# Antibody Fv edits against a Reyranella AsmA-like domain

The target was the AsmA-like C-terminal domain-containing protein from Reyranella.

Target sequence: MRGTGRLAGSDGQAFGPADYDVDGYLMNTGRVVASGELRMPAEALTLAFGRNDLRLFTEDLGVLTVRFSGKRQNPNEEAAHIDVTEGLPPAKKWRH

Starting heavy (HC) and light (LC) chains, each numbered sequentially: VH: EVQLVESGGGLVQPGGSLRLSCAASGLHTQQQQDRWVRQAPGKGLEWVSLISQEGLTLYADSVKGRFIISRHNSKNILYLQMNSLRAEDTAVYFCARYDDDTKKTVWGQGTAVTVSA VL: DIQLTQSPSFLSASVGDRVTITCRASQGIDIDLAWYQQKPGRAPKLLIYAAYILASGVPSRFSGSGSGTVFTLTISSLQPEDFATYYCQQGYKPPYTFGQGTKLEIK

Folding the sequences together gives this model.
């Protein structure tokens, strides 16, 4: 699943545009989740990284709950690993 | 529960300096983002400055080069060093902190700065 | 810098009224707009973010809409505690400017 969106926190802080590229899967509990990459300007990533209240407002998938996973090795990097924990459409819609 | 208390406001002459402090109280040890917002008497809100958890600083054009936001993480204190003060800097200064445990921004009650000859 | 212009600047209304406040941006800001309420002598309180998302603990009579350059805050049935000044703020790019405010008074 690839697309674009805008990242924001629940305190009203906006972080600007982001491109996502994530793979979805169905958990044993019946929950749908995804993981992959979020691309955005390095300064915006620095502002957003480490927050646990992030929402990605997508054009195609609606509003996703996301969090960064892993570490940033270089503050100039424009990509970071994310997990999508809520807001994904049913697995039937992921066919590509 | 985090509470924020501003201090360091007062009367100062044009060209003078002040340092505002914002002390956080509570059991939270993690800081995400801190900011200063000001409000001149009888006027609207004005965003002044922000500091991120990683130390990225941003400023309004009206204060850039004169104001310095900083933070002492172990003391849990946010600072605003205000230099070359002007009459238009007269305002109540609020600090605000995004608290990742509650996922909310907590605001202080403000400290008044008056810049007058 | 992005300028935000609110209309009206002053509004007189009765309890139970539906009120609408408009915020216009000097350039496109997508959905990066927040609404705040402020009562005299108090810090601002977040109501709406991302143009239309209700902040936690905010009554459902508040709603937001818009994208691009024109945004609205609506109170569907005005309550006594809603008499305050309302500000929009853009989060599109620094500096994160506020509108000039809308003062809502009881008629």
């Amino acid at each position: 699943m690839r697309g674009t969106g805008r990242l924001a926190g629940s305190d009203g802080q906006a972080f600007g545009p982001a491109d996502y590229d994530v793979d979805g899967y169905l958990m044993n509990t019946g929950r749908v989740v995804a993981s992959g990459e979020l691309r955005m300007p390095a300064e915006a990533l620095t502002l957003a990284f480490g927050r646990n209240d992030l929402r990605l407002f997508t054009e195609d998938l609606g509003v996703l709950t996301v969090r960064f996973s892993g570490k940033r090795q270089n503050p100039n990097e424009e990509a970071a690993h994310i997990d999508v924990t809520e807001g994904l459409p049913p697995a039937k819609k992921w066919r590509h | 529960e985090v509470q924020l208390v501003e201090s360091g406001g007062g009367l100062v002459q044009p060209g003078g300096s002040l340092r505002l402090s914002c002390a956080a109280s509570g059991l939270h040890t993690q800081q995400q983002q801190d900011r200063w917002v000001r409000q001149a008497p009888g006027k609207g809100l004005e965003w002044v400055s922000l500091i991120s958890q990683e130390g990225l600083t941003l400023y309004a054009d009206s204060v850039k080069g004169r104001f310095i936001i900083s933070r002492h993480n172990s003391k849990n204190i946010l600072y605003l060093q205000m230099n070359s003060l002007r009459a238009e800097d007269t305002a109540v200064y609020f600090c605000a902190r995004y608290d990742d445990d509650t996922k909310k921004t907590v605001w202080g009650q403000g400290t008044a700065v008056t810049v007058s000859a | 810098d992005i300028q935000l212009t609110q209309s009206p600047s002053f509004l007189s209304a009765s309890v139970g009224d539906r009120v609408t406040i408009t915020c216009r941006a000097s350039q496109g800001i997508d959905i990066d707009l927040a609404w705040y309420q402020q009562k005299p002598g108090r810090a601002p309180k977040l109501l709406i973010y991302a143009a239309y998302i209700l902040a936690s603990g905010v009554p459902s009579r508040f709603s937001g809409s818009g994208s691009g350059t024109v945004f609205t805050l609506t109170i569907s049935s005005l309550q006594p505690e809603d008499f305050a000044t309302y500000y929009c703020q853009q989060g599109y790019k620094p500096p994160y400017t506020f509108g000039q405010g809308t003062k809502l008074e009881i008629k």

None of these binders was made or assayed; all structures and binding effects are predictions.

## Step 1. HC S52R and HC D100E

With HC S52R and HC D100E, the Fv was expected to be a much weaker binder. HC S52 in CDR-H2 had rested against target L47, and HC D100 in CDR-H3 had hydrogen-bonded to target N52. The variant could not be placed reliably on the target, so neither edit could be singled out, and the starting design remained the reference.

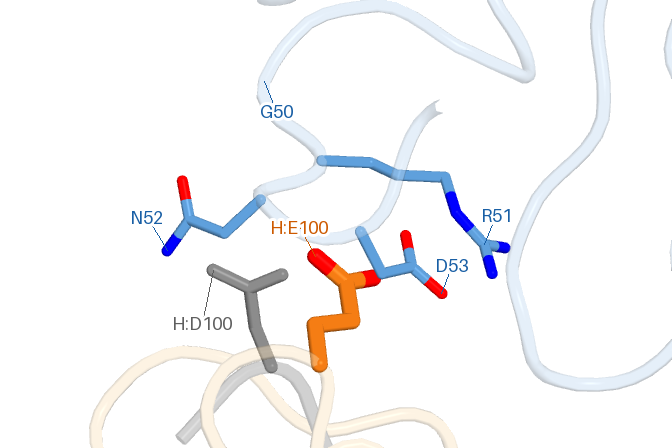
HC D100E near target G50, R51, N52 and D53, with the old side chain gray, the new one orange and target residues blue. Only one of the repeated predictions is pictured each time, with dashes for its possible hydrogen bonds; the discussion ignores those that don't recur across predictions.

## Step 2. LC Y92W

LC Y92W was expected to give a weaker binder and was discarded. The CDR-L3 tyrosine had lain against target R6. The larger indole may have fitted poorly, but the modelled complex was too uncertain to show this.

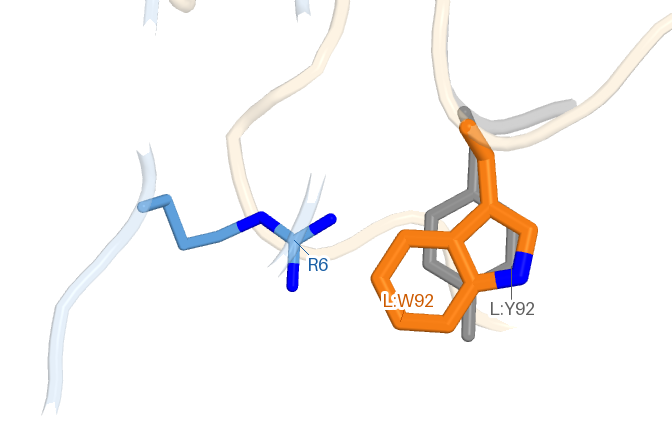
LC Y92W beside target R6.

## Step 3. HC Q33Y

HC Q33Y left expected binding about the same. In CDR-H1, a hydrogen bond to the backbone of target L47 gave way to ring contacts with target Q13, F15, L47 and R51. The added packing perhaps only offset the lost bond, and the reference was unchanged.

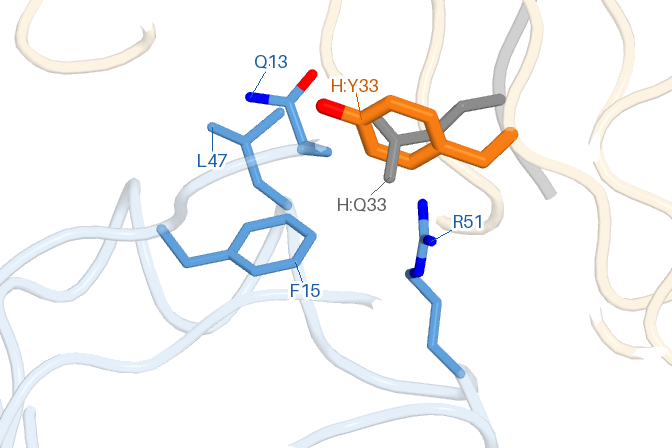
HC Q33Y among target Q13, F15, L47 and R51.

## Step 4. HC Y98F and LC Y52W

Together, HC Y98F and LC Y52W were expected to make a stronger binder, which became the reference. HC F98 in CDR-H3 stayed against target D11, R51 and D53 but lacked the hydroxyl that had bonded to D53. LC W52 in CDR-L2 kept target F57 and also reached V63. Wider coverage of these hydrophobic strand residues could explain the gain, although the edits were not separated.

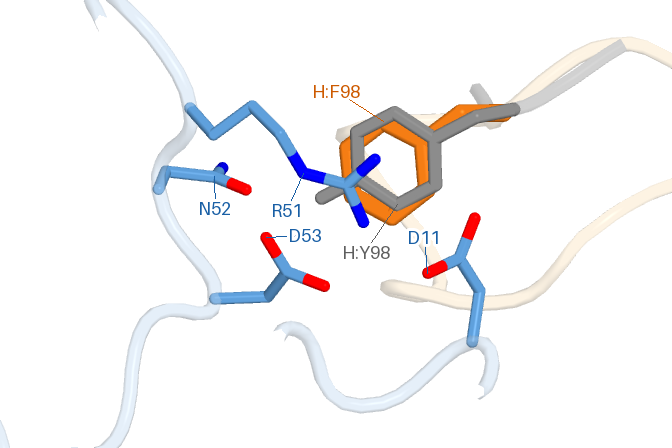
HC Y98F near target D11, R51, N52 and D53.

## Step 5. HC Q33Y and LC G91P

A stronger binder was expected from HC Q33Y with LC G91P, and both were kept. HC Y33 exchanged the glutamine's hydrogen bond to target R51 for one to the L47 backbone, and lay against both residues. In CDR-L3, LC G91 had only grazed target A14, whereas proline nestled against G12, Q13 and A14. LC Y96 also gained a hydrogen bond to target Q13. The neutral step 3 hinted that proline mattered, but it was never tried alone.

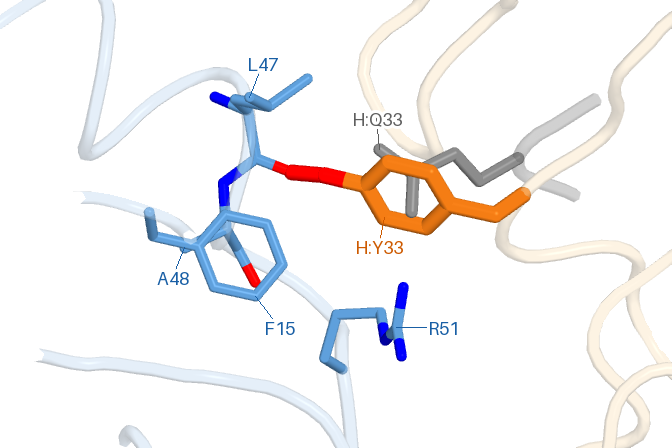
HC Q33Y near target F15, L47, A48 and R51.

## Step 6. LC I53W

The LC I53W variant was expected to be a stronger binder and became the reference. Isoleucine had touched only target F57, while tryptophan spread across R55, F57 and V63. A broad aromatic ring probably suited this strand surface because it could cover hydrophobic side chains and lie along an arginine.

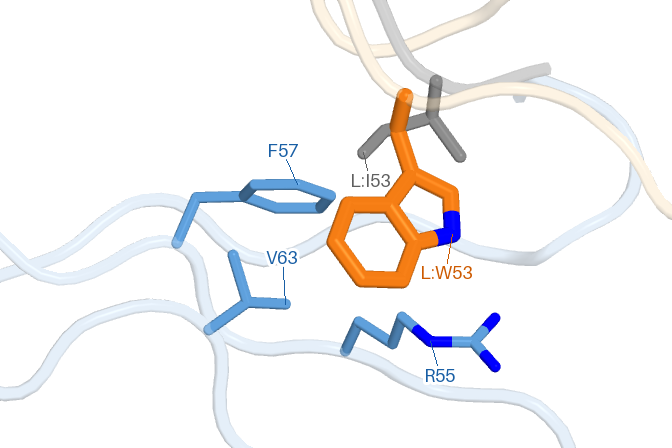
LC I53W against target R55, F57 and V63.

## Step 7. LC D30L and LC Y92L

Combining LC D30L with LC Y92L made little difference to expected binding, and neither was kept. In CDR-L1, LC L30 still touched target R6 but lost the salt bridge. LC L92 met target A14, where the tyrosine had merely brushed R6. These contacts, and a new backbone hydrogen bond between LC P91 and target A14, may have compensated for the missing charge.

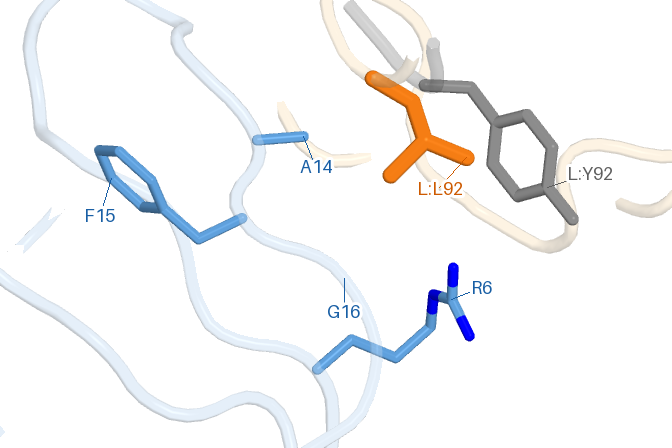
LC Y92L near target R6, A14, F15 and G16.

## Step 8. LC D32Q

With LC D32Q, the Fv was expected to be a comparable binder, so the reference stood. This CDR-L1 residue stayed against target A14 but traded its salt bridge with R6 for a hydrogen bond to the G16 backbone. As in step 7, one acidic partner of target R6 appeared dispensable while the other remained.

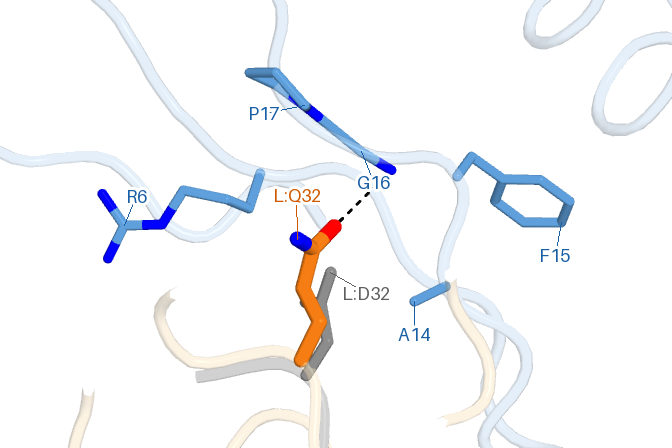
LC D32Q near target R6, A14, F15, G16 and P17.

## Step 9. HC F98Y

HC F98Y, restoring the original tyrosine, was expected to yield a stronger binder and was carried forward. Both rings lay against target D53, with no new hydrogen bond from the hydroxyl. Elsewhere, HC Q53 gained target G50, while HC K103 lost its bonds to target S10 and N52. The contacts did not explain the improvement, though tyrosine may suit these polar surroundings better.

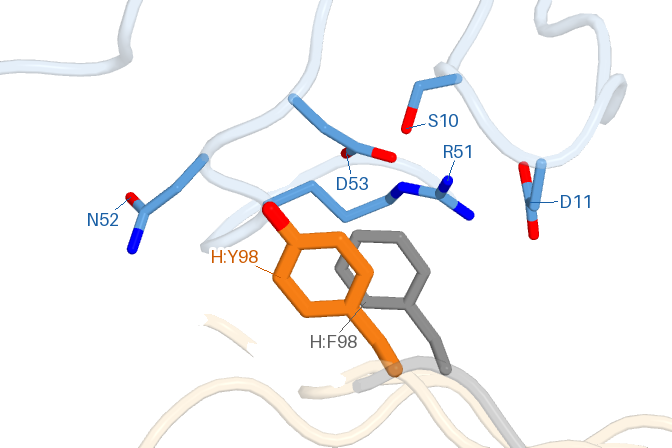
HC F98Y near target S10, D11, R51, N52 and D53.

## Step 10. HC R35N and HC S52M

A much weaker binder was expected from HC R35N with HC S52M, and the pair was rejected. HC R35 in CDR-H1 had formed a salt bridge with target D11, despite lying near the like-charged R51; asparagine made no lasting contact. HC M52 touched target L47 as serine had, but neighboring HC Q53 and HC E54 lost contacts. The missing salt bridge was a plausible cause, as was crowding at HC 52, which step 1 had also enlarged.

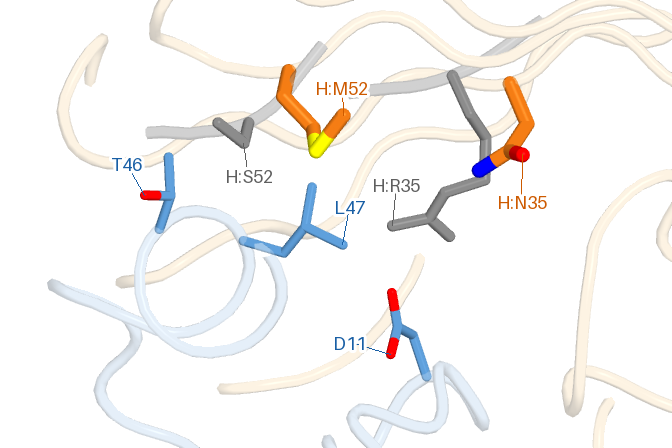
HC S52M and HC R35N with target D11, T46 and L47.

## Step 11. LC P91T

Expected binding held about level with LC P91T, which was not adopted. Threonine retained target Q13 and A14 but lost G12. A compact side chain therefore seemed sufficient here, even without the rigid proline ring.

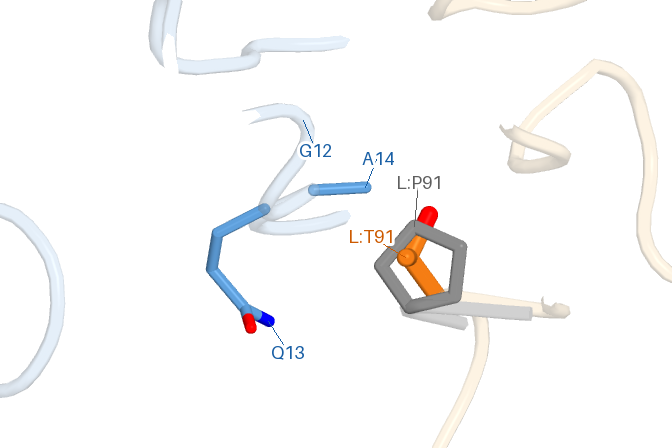
LC P91T beside target G12, Q13 and A14.

## Step 12. LC Y96K

LC Y96K was expected to produce a far weaker binder and was dropped. The CDR-L3 tyrosine had both leaned on and hydrogen-bonded to target Q13, whereas lysine only skimmed Q13 and A14. The Fv shifted, losing the salt bridge from HC E54 to target R72 and the bond from LC Y36 to the target D11 backbone. The tyrosine may thus have helped fix the binding orientation.

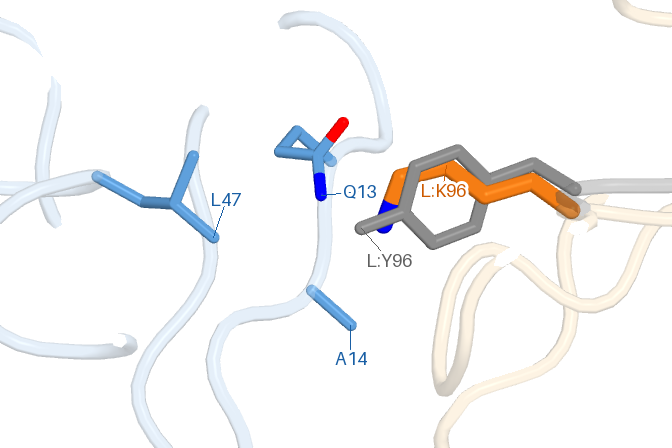
LC Y96K near target Q13, A14 and L47.

## Step 13. HC E54N

The HC E54N variant was expected to be a similar binder and was set aside. The CDR-H2 glutamate had touched target F49 and paired with R72; asparagine bonded to the T46 backbone instead. HC Q53 also gained a bond to the target F49 backbone, so new polar contacts may have made up for the salt bridge.

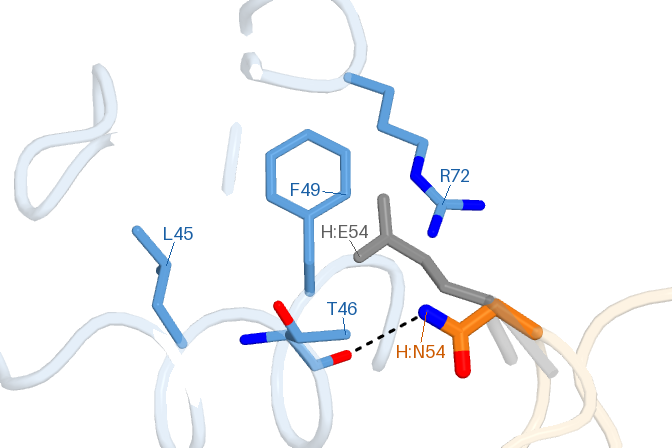
HC E54N near target L45, T46, F49 and R72.

## Step 14. LC I31V

After LC I31V, the Fv was expected to be a weaker binder, and isoleucine was retained. That CDR-L1 side chain had reached target F57, while valine made only glancing contact with R6. Removing a single carbon apparently left it too short for the hydrophobic patch.

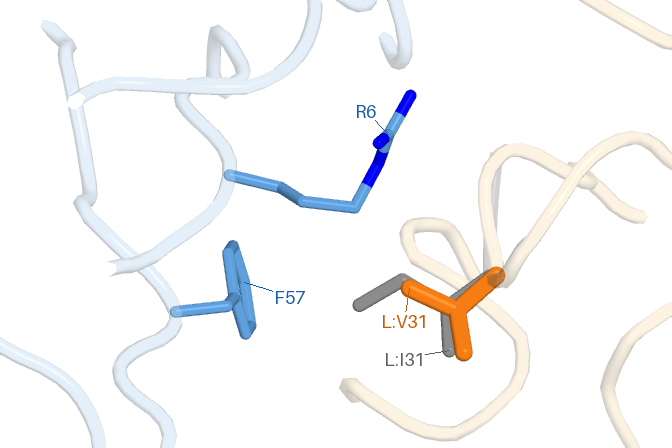
LC I31V with target R6 and F57.

## Step 15. HC D100L

HC D100L was expected to give a weaker binder and was not kept. Aspartate had hydrogen-bonded to target N52; leucine lay against N52 and bonded to it through the main chain. The links from HC E54 to target R72 and LC Y36 to target D11 disappeared, although others formed. A short polar side chain probably suited this loop better.

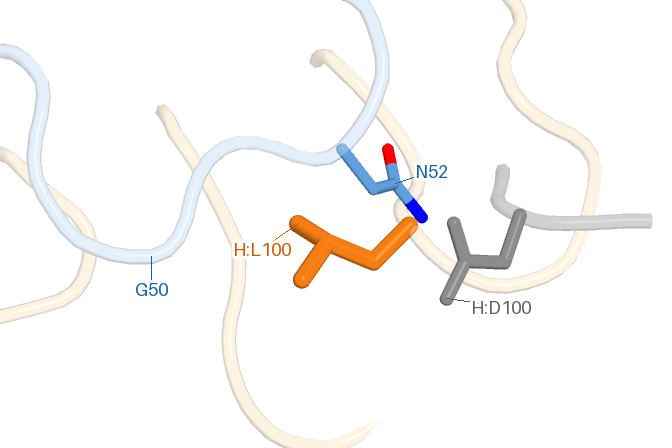
HC D100L beside target G50 and N52.

## Step 16. LC Y96T

With LC Y96T, a much weaker binder was expected, and the reference stood. Threonine lost the tyrosine's hold on target Q13, and HC contacts with target F49, G50 and R51 also lapsed. Together with step 12, this suggested that neither a long flexible chain nor a short hydroxyl-bearing one could replace the phenol ring.

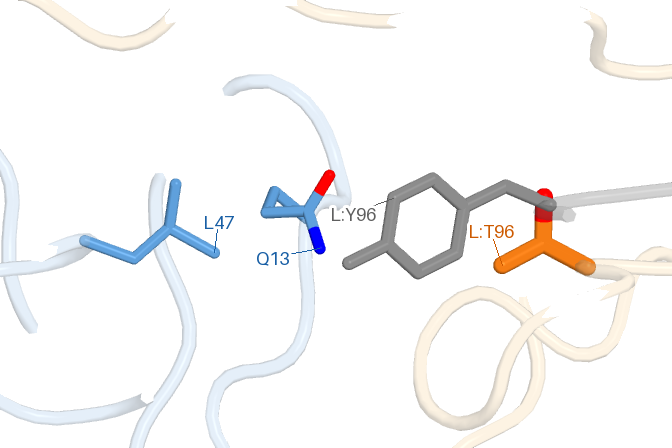
LC Y96T near target Q13 and L47.

## Step 17. LC Y49T

LC Y49T left expected binding essentially unchanged and was not adopted. This framework tyrosine had covered target A8, G9, S10, G12 and F57 and hydrogen-bonded to R55; threonine only brushed G9 and G12. New contacts from HC Y98 to target S10 and D11, and from LC L46 to target G12, perhaps compensated, but the tolerance was not fully explained.

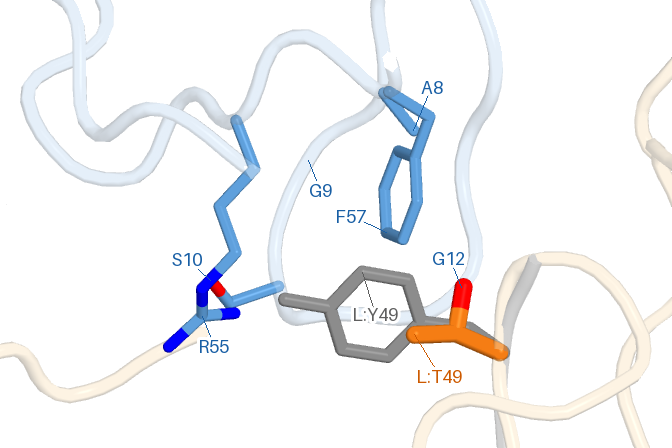
LC Y49T near target A8, G9, S10, G12, R55 and F57.

## Step 18. HC E54L

An equivalent binder was expected from HC E54L, so glutamate stayed. Leucine kept target F49 and added T46 but gave up the salt bridge with R72. As in step 13, that ion pair appeared replaceable.

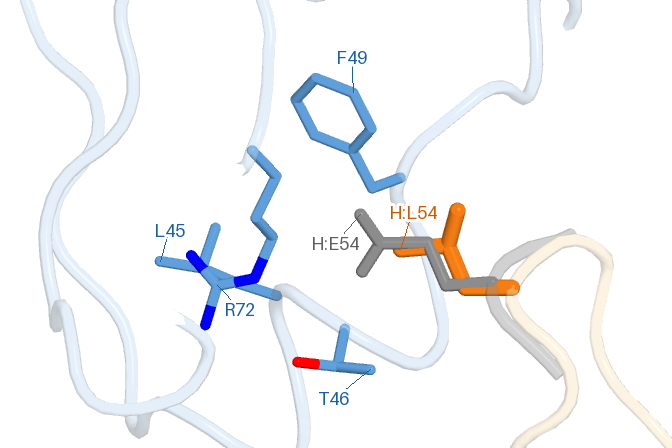
HC E54L near target L45, T46, F49 and R72.

## Final design

The best design was the reference from step 9, carrying HC Q33Y, LC Y52W, LC I53W and LC G91P. It was expected to be a much stronger binder than the starting Fv, and its interface was modelled with confidence.

Final sequence: VH: EVQLVESGGGLVQPGGSLRLSCAASGLHTQQQYDRWVRQAPGKGLEWVSLISQEGLTLYADSVKGRFIISRHNSKNILYLQMNSLRAEDTAVYFCARYDDDTKKTVWGQGTAVTVSA VL: DIQLTQSPSFLSASVGDRVTITCRASQGIDIDLAWYQQKPGRAPKLLIYAAWWLASGVPSRFSGSGSGTVFTLTISSLQPEDFATYYCQQPYKPPYTFGQGTKLEIK

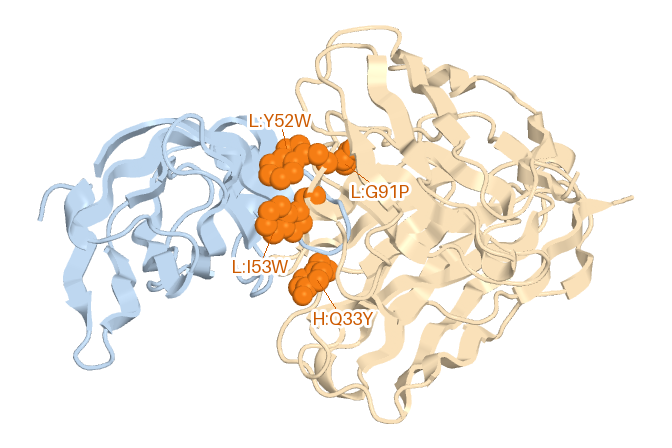
The final complex, with the target pale blue, the binder pale orange and side chains that differ from the start as orange spheres.

## What the predictions favor

The predictions favored broad hydrophobic coverage of target F57 and its neighbors R55 and V63, with tryptophan at LC 53, isoleucine rather than valine at LC 31 and, less certainly, tryptophan at LC 52. Around target Q13, they strongly favored tyrosine at LC 96 and accepted proline or threonine at LC 91. Target N52 and D53 were best met by aspartate at HC 100 and tyrosine at HC 98.

Keeping HC R35 opposite target D11 and a small residue at HC 52 looked prudent, although both were only changed in paired edits. Tryptophan at LC 92 was disfavored. HC 54, LC 49 and either acid facing target R6 tolerated the substitutions tried, so a salt bridge or extensive contact did not by itself mark a position as essential.